# Antibody substitutions at the surface of a Bacillaceae amidase

A loop lysine, next to a proline that begins a helix, is the most distinctive residue of this site on an N-acetylmuramoyl-L-alanine amidase from Bacillaceae. The starting antibody Fv meets it with a salt bridge and also reaches neighbouring strands and helices. The structures and binding effects described here are computational predictions, with no experimental measurement behind them.

Target sequence: MNYNTIIIEIHYSAASRGYKKGAFQLRGRKPEYVALQFWKQINKELSYRAELEKVIVEGDQDITQLVKELEIEEWNKSMNDNLPF

Starting Fv: VH: DVQLQESGPSLVKPSQTLSLTCSVTGDSTRNRYWSWIRKFPGNRLEYMGYVLSPNLTIYNPSLKSRISITRDTSKNQYYLDLNSVTTEDTATYYCANYTLDYWGQGTLVTVSA VL: DIVLTQSPATLSVTPGNSVSLSCRASQSVDYMLHWYQQKSHESPRLLIKAASTRMSGIPSRFSGSGSGTDFTLSINSVETEDFGMYFCQQSFTSIDTFGGGTKLEIK

Folding the sequences together gives this model.
């Protein structure tokens, strides 16, 4: 099994640049999935639209593309789930 | 544009440590993450684990702490060490990127007395 | 661990005919199910990611469908270069798992 805890930093932009950092238990999940949930929570807490700029794990590992690709796949699957086929 | 190549011994005796190297060339690997997978006789594939950072490695529990995956970013190389091997560890070993869309050519390792 | 069960184990087909390969997961993997082809003496090749997204360079005769626990790889009008092993793989959990494979062979 993996580490129980991972440090995730998320940098985002809206009217100005923002930054948020947290420690998360993976609980059998992929790091990019946990990071995407953290990003979704950040978006819910903001009163304005924000863009994902960078996702860093463990201080030095940039997983931004992994998270963006996962977000796109979830969007595409959400559209498909709403269609009859 | 990314190329991976496994290297190491093709024959290992039981109880020894199997050590393999994955050399990565082509595209940048500075933020890419690498995995090890093996294929047993009979076509069963097993994901062995990955290394994301020096402090975040994920291993298949089936390997029971026999496994170590490390990296040397200065050499663009990733390593697999599997301790205390038995004949059941005979397999073709692959390195691959984290999302498993780039694979090395594979190297057959036979564990035999 | 999530167990992926592929059926049938072997599928014999005459070129030109169409086939479907099944992969069933022991629990939901949402859409995080991927399909690989492996021919003799080659490394696995990713065909379909995320249940239905065909990779660049993969012929349109390959398609994937399903979500949750039941997934299908379809090959319309099988060609001779399509024979080989087909594996499904899930990436929903930290440790990926693979199905046991379906061997596609000439009838």
């Amino acid at each position: 099994m993996n580490y129980n805890t991972i440090i995730i930093e998320i940098h985002y932009s809206a009217a100005s640049r923002g930054y948020k950092k947290g420690a998360f238990q993976l609980r059998g999940r992929k790091p990019e999935y946990v990071a995407l949930q953290f990003w979704k929570q950040i978006n819910k807490e903001l009163s304005y639209r924000a863009e994902l700029e960078k996702v860093i794990v463990e201080g030095d590992q940039d997983i931004t593309q992994l998270v963006k690709e996962l977000e796109i796949e979830e969007w595409n699957k959400s559209m498909n789930d709403n269609l009859p086929f | 544009d990314v190329q991976l190549q496994e290297s190491g011994p093709s024959l290992v005796k039981p109880s020894q440590t199997l050590s393999l190297t994955c050399s990565v060339t082509g595209d940048s690997t500075r933020n890419r993450y690498w995995s090890w997978i093996r294929k047993f006789p009979g076509n069963r594939l097993e994901y062995m684990g990955y290394v994301l950072s020096p402090n975040l490695t994920i291993y298949n529990p089936s390997l029971k702490s026999r496994i170590s995956i490390t990296r040397d970013t200065s050499k663009n190389q990733y390593y697999l060490d599997l301790n205390s091997v038995t004949t059941e560890d005979t397999a073709t070993y692959y390195c691959a990127n984290y999302t498993l869309d780039y694979w090395g050519q594979g190297t057959l390792v036979t564990v035999s007395a | 661990d999530i167990v992926l069960t592929q059926s049938p184990a072997t599928l014999s087909v005459t070129p030109g005919n169409s086939v479907s390969l099944s992969c069933r997961a022991s629990q939901s993997v949402d859409y995080m199910l991927h399909w690989y082809q492996q021919k003799s003496h080659e490394s696995p090749r990713l065909l379909i990611k995320a249940a239905s997204t065909r990779m660049s360079g993969i012929p349109s005769r390959f398609s994937g469908s399903g979500s949750g626990t039941d997934f299908t790889l379809s090959i319309n009008s099988v060609e001779t270069e399509d024979f080989g092993m087909y594996f499904c793989q899930q990436s929903f959990t930290s440790i990926d798992t693979f199905g046991g494979g379906t061997k596609l062979e000439i009838k």

Numbering is sequential along each chain. Antibody residues are marked VH or VL, and unmarked residues belong to the target. Each step is compared with the baseline, the best design up to that point.

## Step 1: VL Y31→S

If VL Y31→S goes ahead, the baseline is predicted to remain the better binder. This CDR-L1 tyrosine rests against K77 in a target helix, whereas the serine variant cannot be placed with confidence. Serine is probably too small to cover that surface, and the tyrosine stays.

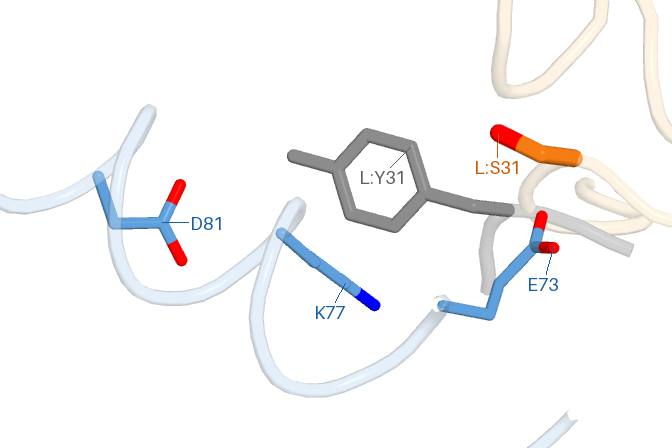
VL Y31→S near target E73, K77 and D81, with the old side chain gray, the new one orange and target residues blue. Dashes in these pictures mark polar contacts in a single prediction; the text counts only contacts that most of the models share.

## Step 2: VH Y33→N

Upon VH Y33→N, the complex is expected to form less readily. The CDR-H1 tyrosine lies against target Q61, I63 and L66 and hydrogen-bonds to the D62 backbone; asparagine only grazes Q61 and I63. A new salt bridge between VH R71 and target D60 apparently cannot repay the lost nonpolar contact, and the substitution is dropped.

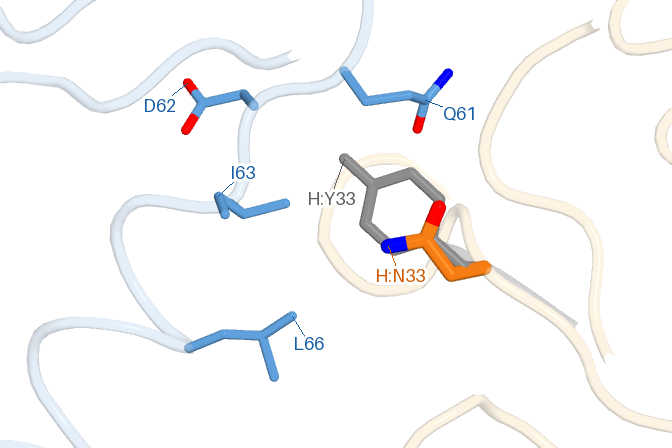
VH Y33→N beside target Q61, D62, I63 and L66.

## Step 3: VL Y31→K

Against the baseline, VL Y31→K sharply lowers predicted affinity and is discarded. The ring that covers target K77 is gone, and no reliable binding geometry emerges. Placing a positive charge near that target lysine may add repulsion to the loss of packing.

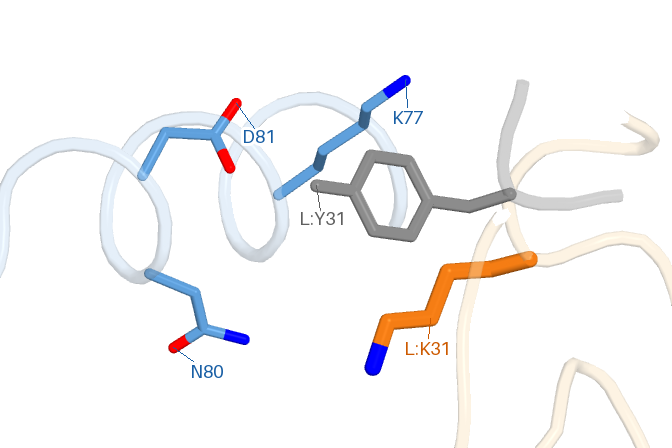
VL Y31→K near target K77, N80 and D81.

## Step 4: VH Y33→R

Following VH Y33→R, the modelled complex shows severely impaired binding. Its arrangement is too uncertain to assign contacts to the arginine, but a charged group plausibly suits target I63 and L66 poorly, since neither can replace the water it sheds. The starting design remains the baseline.

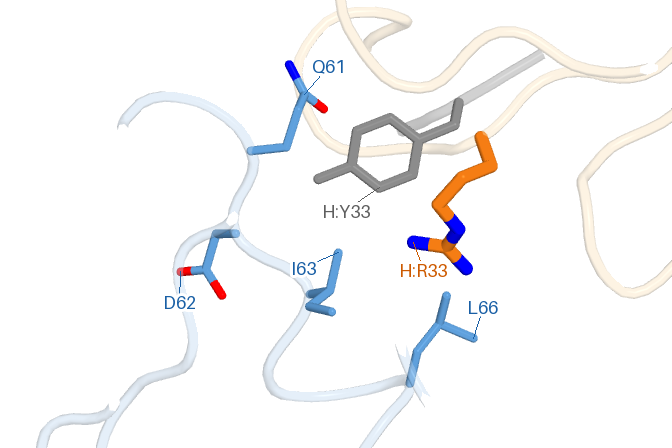
VH Y33→R beside target Q61, D62, I63 and L66.

## Step 5: VL Y31→F

With VL Y31→F, binding is expected to increase relative to the baseline. Where tyrosine contacts only target K77, phenylalanine lies along L70, E73, E74 and K77. Removing the hydroxyl seems to let the ring settle against the leucine and the nonpolar stems of the charged side chains. This variant becomes the baseline.

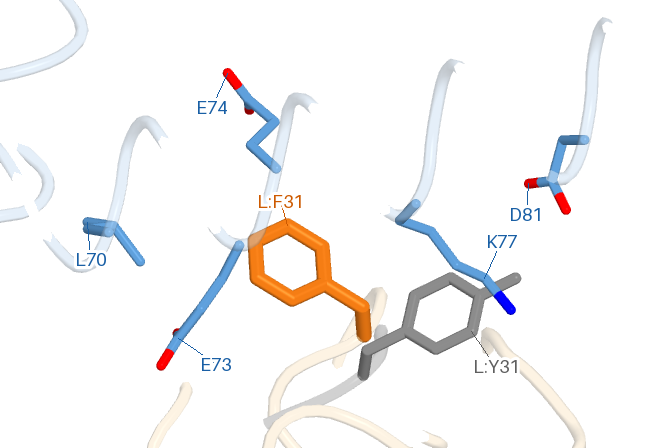
VL Y31→F with target L70, E73, E74, K77 and D81.

## Step 6: VH L52→K

If VH L52→K is made, the baseline is predicted to be much the better binder. The CDR-H2 leucine sits against target P31, and the lysine variant has no dependable placement. A charge beside the nonpolar proline ring is a likely cause, and leucine is retained.

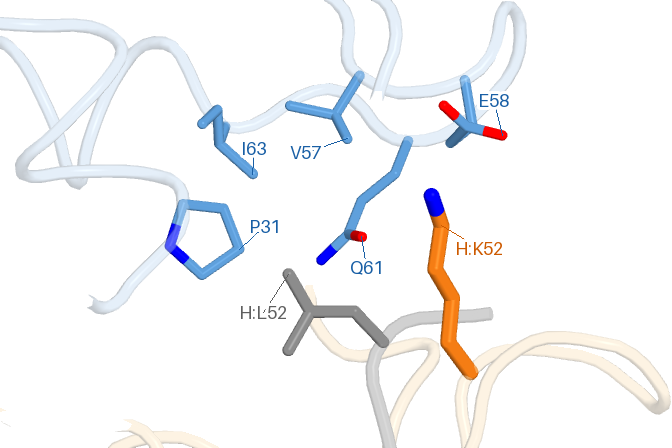
VH L52→K among target P31, V57, E58, Q61 and I63.

## Step 7: VH T99→F

Upon VH T99→F, the complex is computed to form far less readily. This CDR-H3 threonine only brushes target L66, and the phenylalanine variant yields no trustworthy structure. A light contact need not imply spare room, so the ring may crowd the interface or distort the loop. Threonine stays.

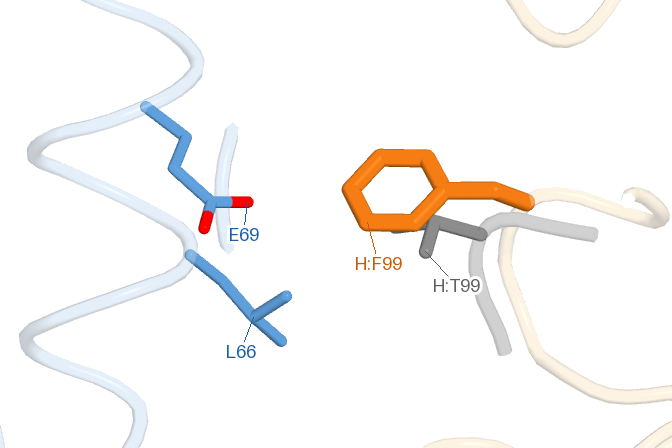
VH T99→F near target L66 and E69.

## Step 8: VH S53→N + VH T99→I + VL F31→V

Together, VH S53→N + VH T99→I + VL F31→V greatly lower predicted affinity. In the baseline, the serine meets target Q61, the threonine skims L66 and the phenylalanine spans the helix from L70 to K77; the new contacts are uncertain. Losing the ring may matter, but no single substitution can be blamed, and none is kept.

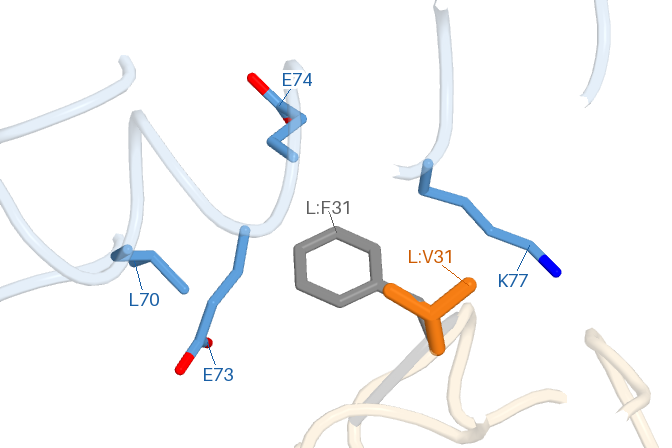
VL F31→V, superimposed on the earlier design's pose, with target L70, E73, E74 and K77.

## Step 9: VH Y98→F

Following VH Y98→F, predicted binding is strongly impaired, so the baseline stands. The CDR-H3 tyrosine contacts target E32 and L66 and hydrogen-bonds to E32, while the variant cannot be positioned reliably. One tentative reading is that a large ring is tolerated beside this glutamate only when it offers a hydroxyl.

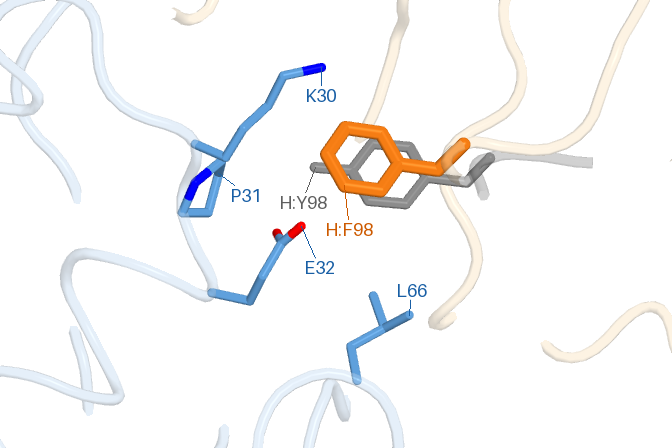
VH Y98→F with target K30, P31, E32 and L66.

## Step 10: VL S94→I

Once VL S94→I is introduced, binding is expected to rise above the baseline. In CDR-L3, isoleucine preserves the serine's packing and backbone hydrogen bond with target G28, adds contact with L26 and R29, and bonds through its backbone to K30. Nearby, VL F92 also engages target R29. The larger nonpolar side chain appears to seat the two loops together, and it is carried forward.

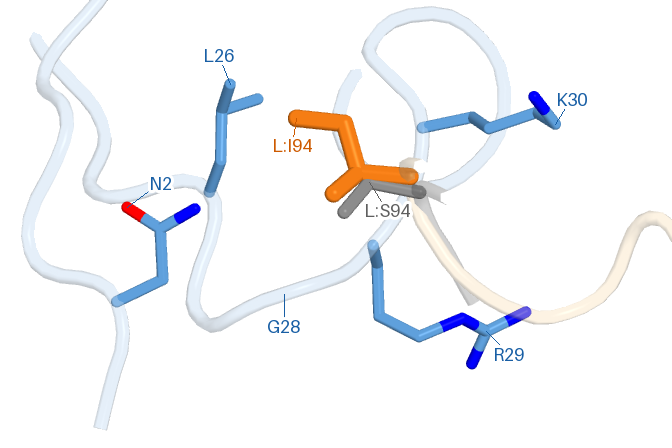
VL S94→I with target N2, L26, G28, R29 and K30.

## Step 11: VL S91→Q

If VL S91→Q goes ahead, the baseline is predicted to bind far better. The serine lies just within reach of target K30, and the glutamine variant has no well-defined placement. The longer side chain may disturb CDR-L3, although so faint a contact explains little. Serine is retained.

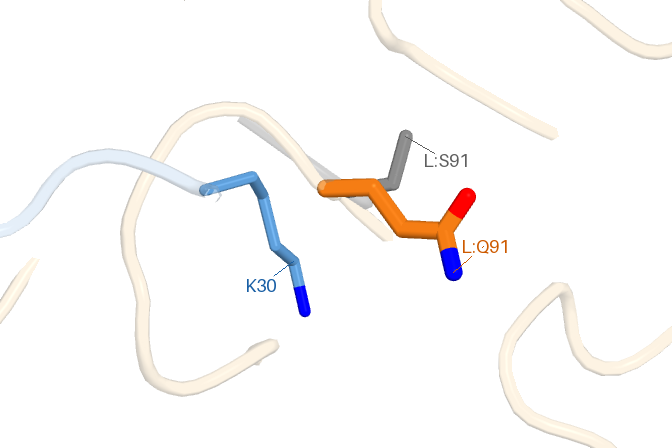
VL S91→Q beside target K30.

## Step 12: VH L52→I + VH Y98→I + VL D30→E

Upon VH L52→I + VH Y98→I + VL D30→E, the complex is predicted to form more readily. VH I52 keeps the contact with target P31, and VH I98 keeps L66 but gives up E32, so that hydrogen bond is dispensable in this setting. Neither residue at VL position 30 touches the target steadily.

Elsewhere, VH S53 shifts from target Q61 to E58, VH L56 reaches N4, and VH R71 pairs with D60, while VH Y33 loses its bond to D62. The gain may reflect this rearrangement and cannot be credited to one substitution. All three enter the baseline.

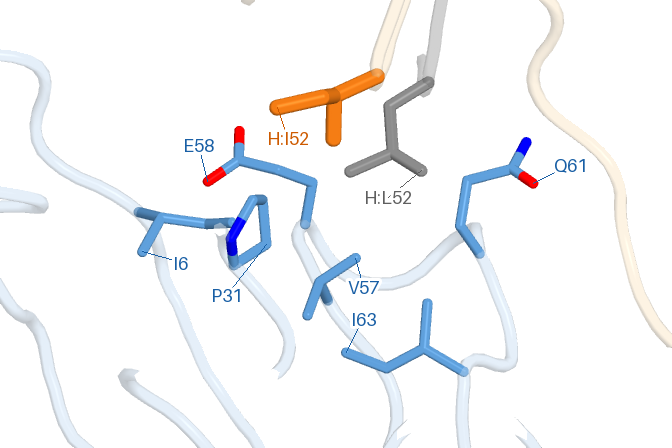
VH L52→I among target I6, P31, V57, E58, Q61 and I63.

## Step 13: VH Y33→F + VH I52→L + VL I94→S

Relative to the baseline, VH Y33→F + VH I52→L + VL I94→S lowers computed affinity by a wide margin. VH F33 keeps the tyrosine's packing partners, and VH L52 touches target V57 as well as P31. VL S94 gains hydrogen bonds to the target backbone but loses packing against L26 and R29. That loss would fit step 10, although the effects are not separated here. The set is discarded.

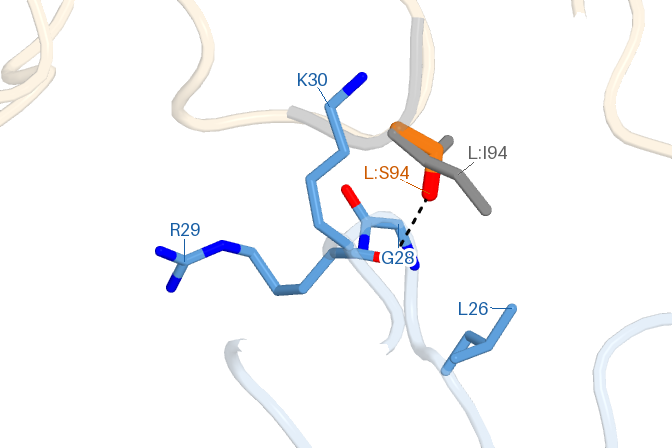
VL I94→S with target L26, G28, R29 and K30.

## Step 14: VH R30→K

Following VH R30→K, modelled binding is essentially unchanged. The arginine makes only glancing contact with target D62 and Q65, and lysine makes no lasting contact, while VH I52 picks up target I6. Little seems to depend on this charge-preserving exchange, and arginine stays.

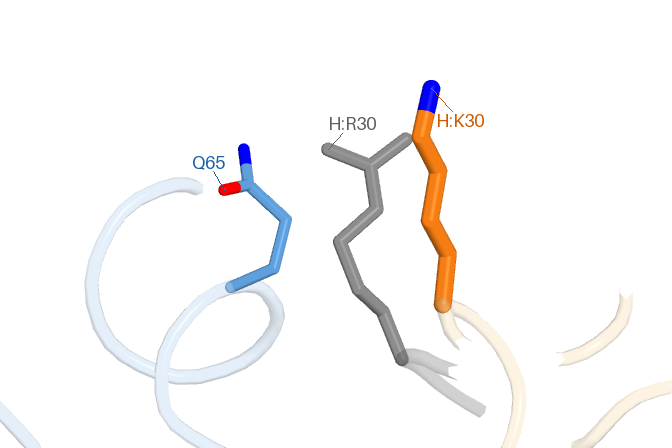
VH R30→K near target Q65.

## Step 15: VH Y33→L

With VH Y33→L, binding is expected to exceed that of the baseline. Leucine retains target Q61, I63 and L66 and also reaches P31. Around it, the VH T29 backbone bonds to target Q61, and VH R30 gains a salt bridge with D60 and a backbone-to-backbone bond with D62. A compact hydrophobic residue may let CDR-H1 draw closer while covering a patch that asparagine and arginine suit poorly. The substitution is adopted.

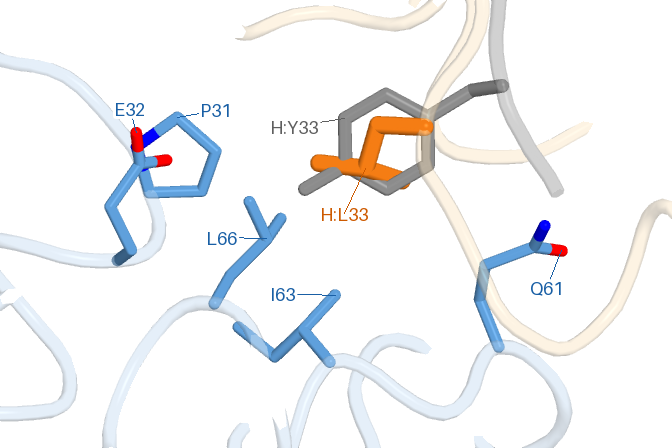
VH Y33→L with target P31, E32, Q61, I63 and L66.

## Step 16: VH R30→K

If VH R30→K is made in this new setting, the variant is predicted roughly to match the baseline. Lysine trades the salt bridge with target D60 for simple packing, keeps the backbone bond with D62 and adds one to Q61. The backbone may therefore matter more here than the ion pair. Arginine is again retained.

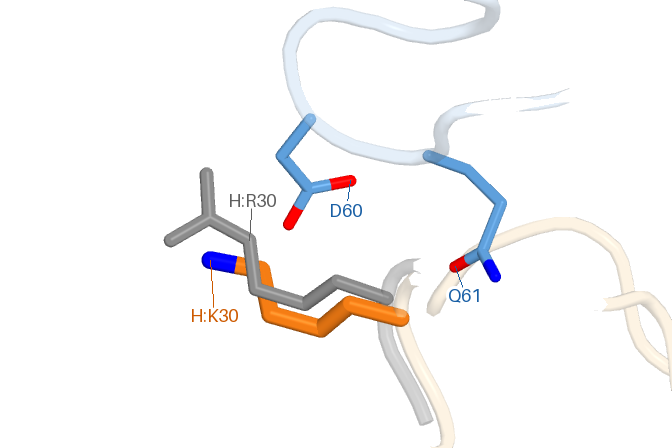
VH R30→K beside target D60 and Q61.

## Step 17: VL K49→Q

Upon VL K49→Q, the complex is expected to form much less readily. This framework lysine lies against target E73 and forms a salt bridge with it, whereas the variant's binding geometry is unresolved. Neutral glutamine cannot supply the complementary charge, which probably explains the loss, and lysine stays.

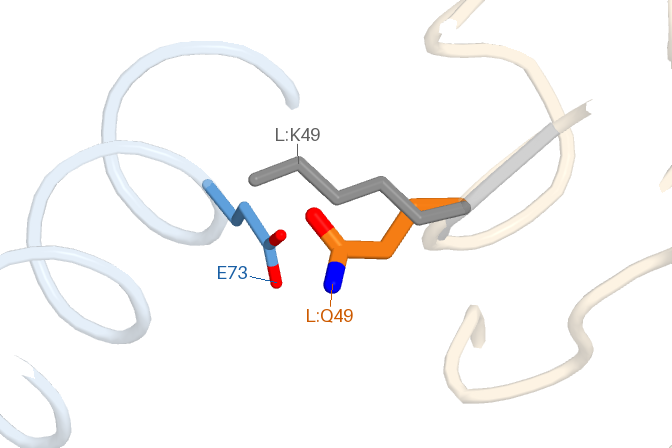
VL K49→Q, superimposed on the earlier design's pose, with target E73.

## The resulting design

The best design overall comes from step 15 and is predicted to bind far better than the starting Fv, with a confidently modelled interface. It carries VH Y33→L + VH L52→I + VH Y98→I + VL D30→E + VL Y31→F + VL S94→I.

Final Fv: VH: DVQLQESGPSLVKPSQTLSLTCSVTGDSTRNRLWSWIRKFPGNRLEYMGYVISPNLTIYNPSLKSRISITRDTSKNQYYLDLNSVTTEDTATYYCANITLDYWGQGTLVTVSA VL: DIVLTQSPATLSVTPGNSVSLSCRASQSVEFMLHWYQQKSHESPRLLIKAASTRMSGIPSRFSGSGSGTDFTLSINSVETEDFGMYFCQQSFTIIDTFGGGTKLEIK

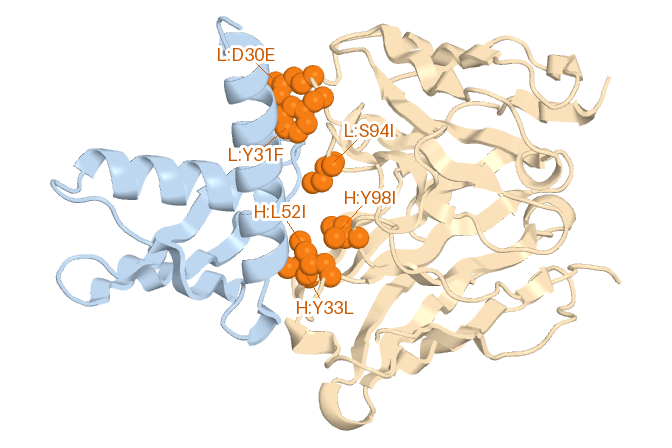
The whole final complex, with the target pale blue, the binder pale orange and side chains that differ from the start as orange spheres.

## What the target asks of a binder

The predictions favor well-fitted nonpolar side chains at three positions, each supported by a single substitution: VL F31 along the target helix from L70 to K77, VL I94 against the loop from L26 to R29, and VH L33 on the patch of P31, I63 and L66. VH I52 and VH I98 border that patch, although their benefit is seen only in combination with VL E30.

Around this packing, the models favor complementary charge, most clearly VL K49 opposite target E73. VL D96 pairs with target K30 and VH R71 with target D60, though neither is tested by substitution. VH position 30 accepts arginine or lysine.

The predictions disfavor small polar or positively charged residues at VL 31 and VH 33, lysine at VH 52 and loss of charge at VL 49. They also argue against added bulk at VH T99 and VL S91, and against phenylalanine at VH 98.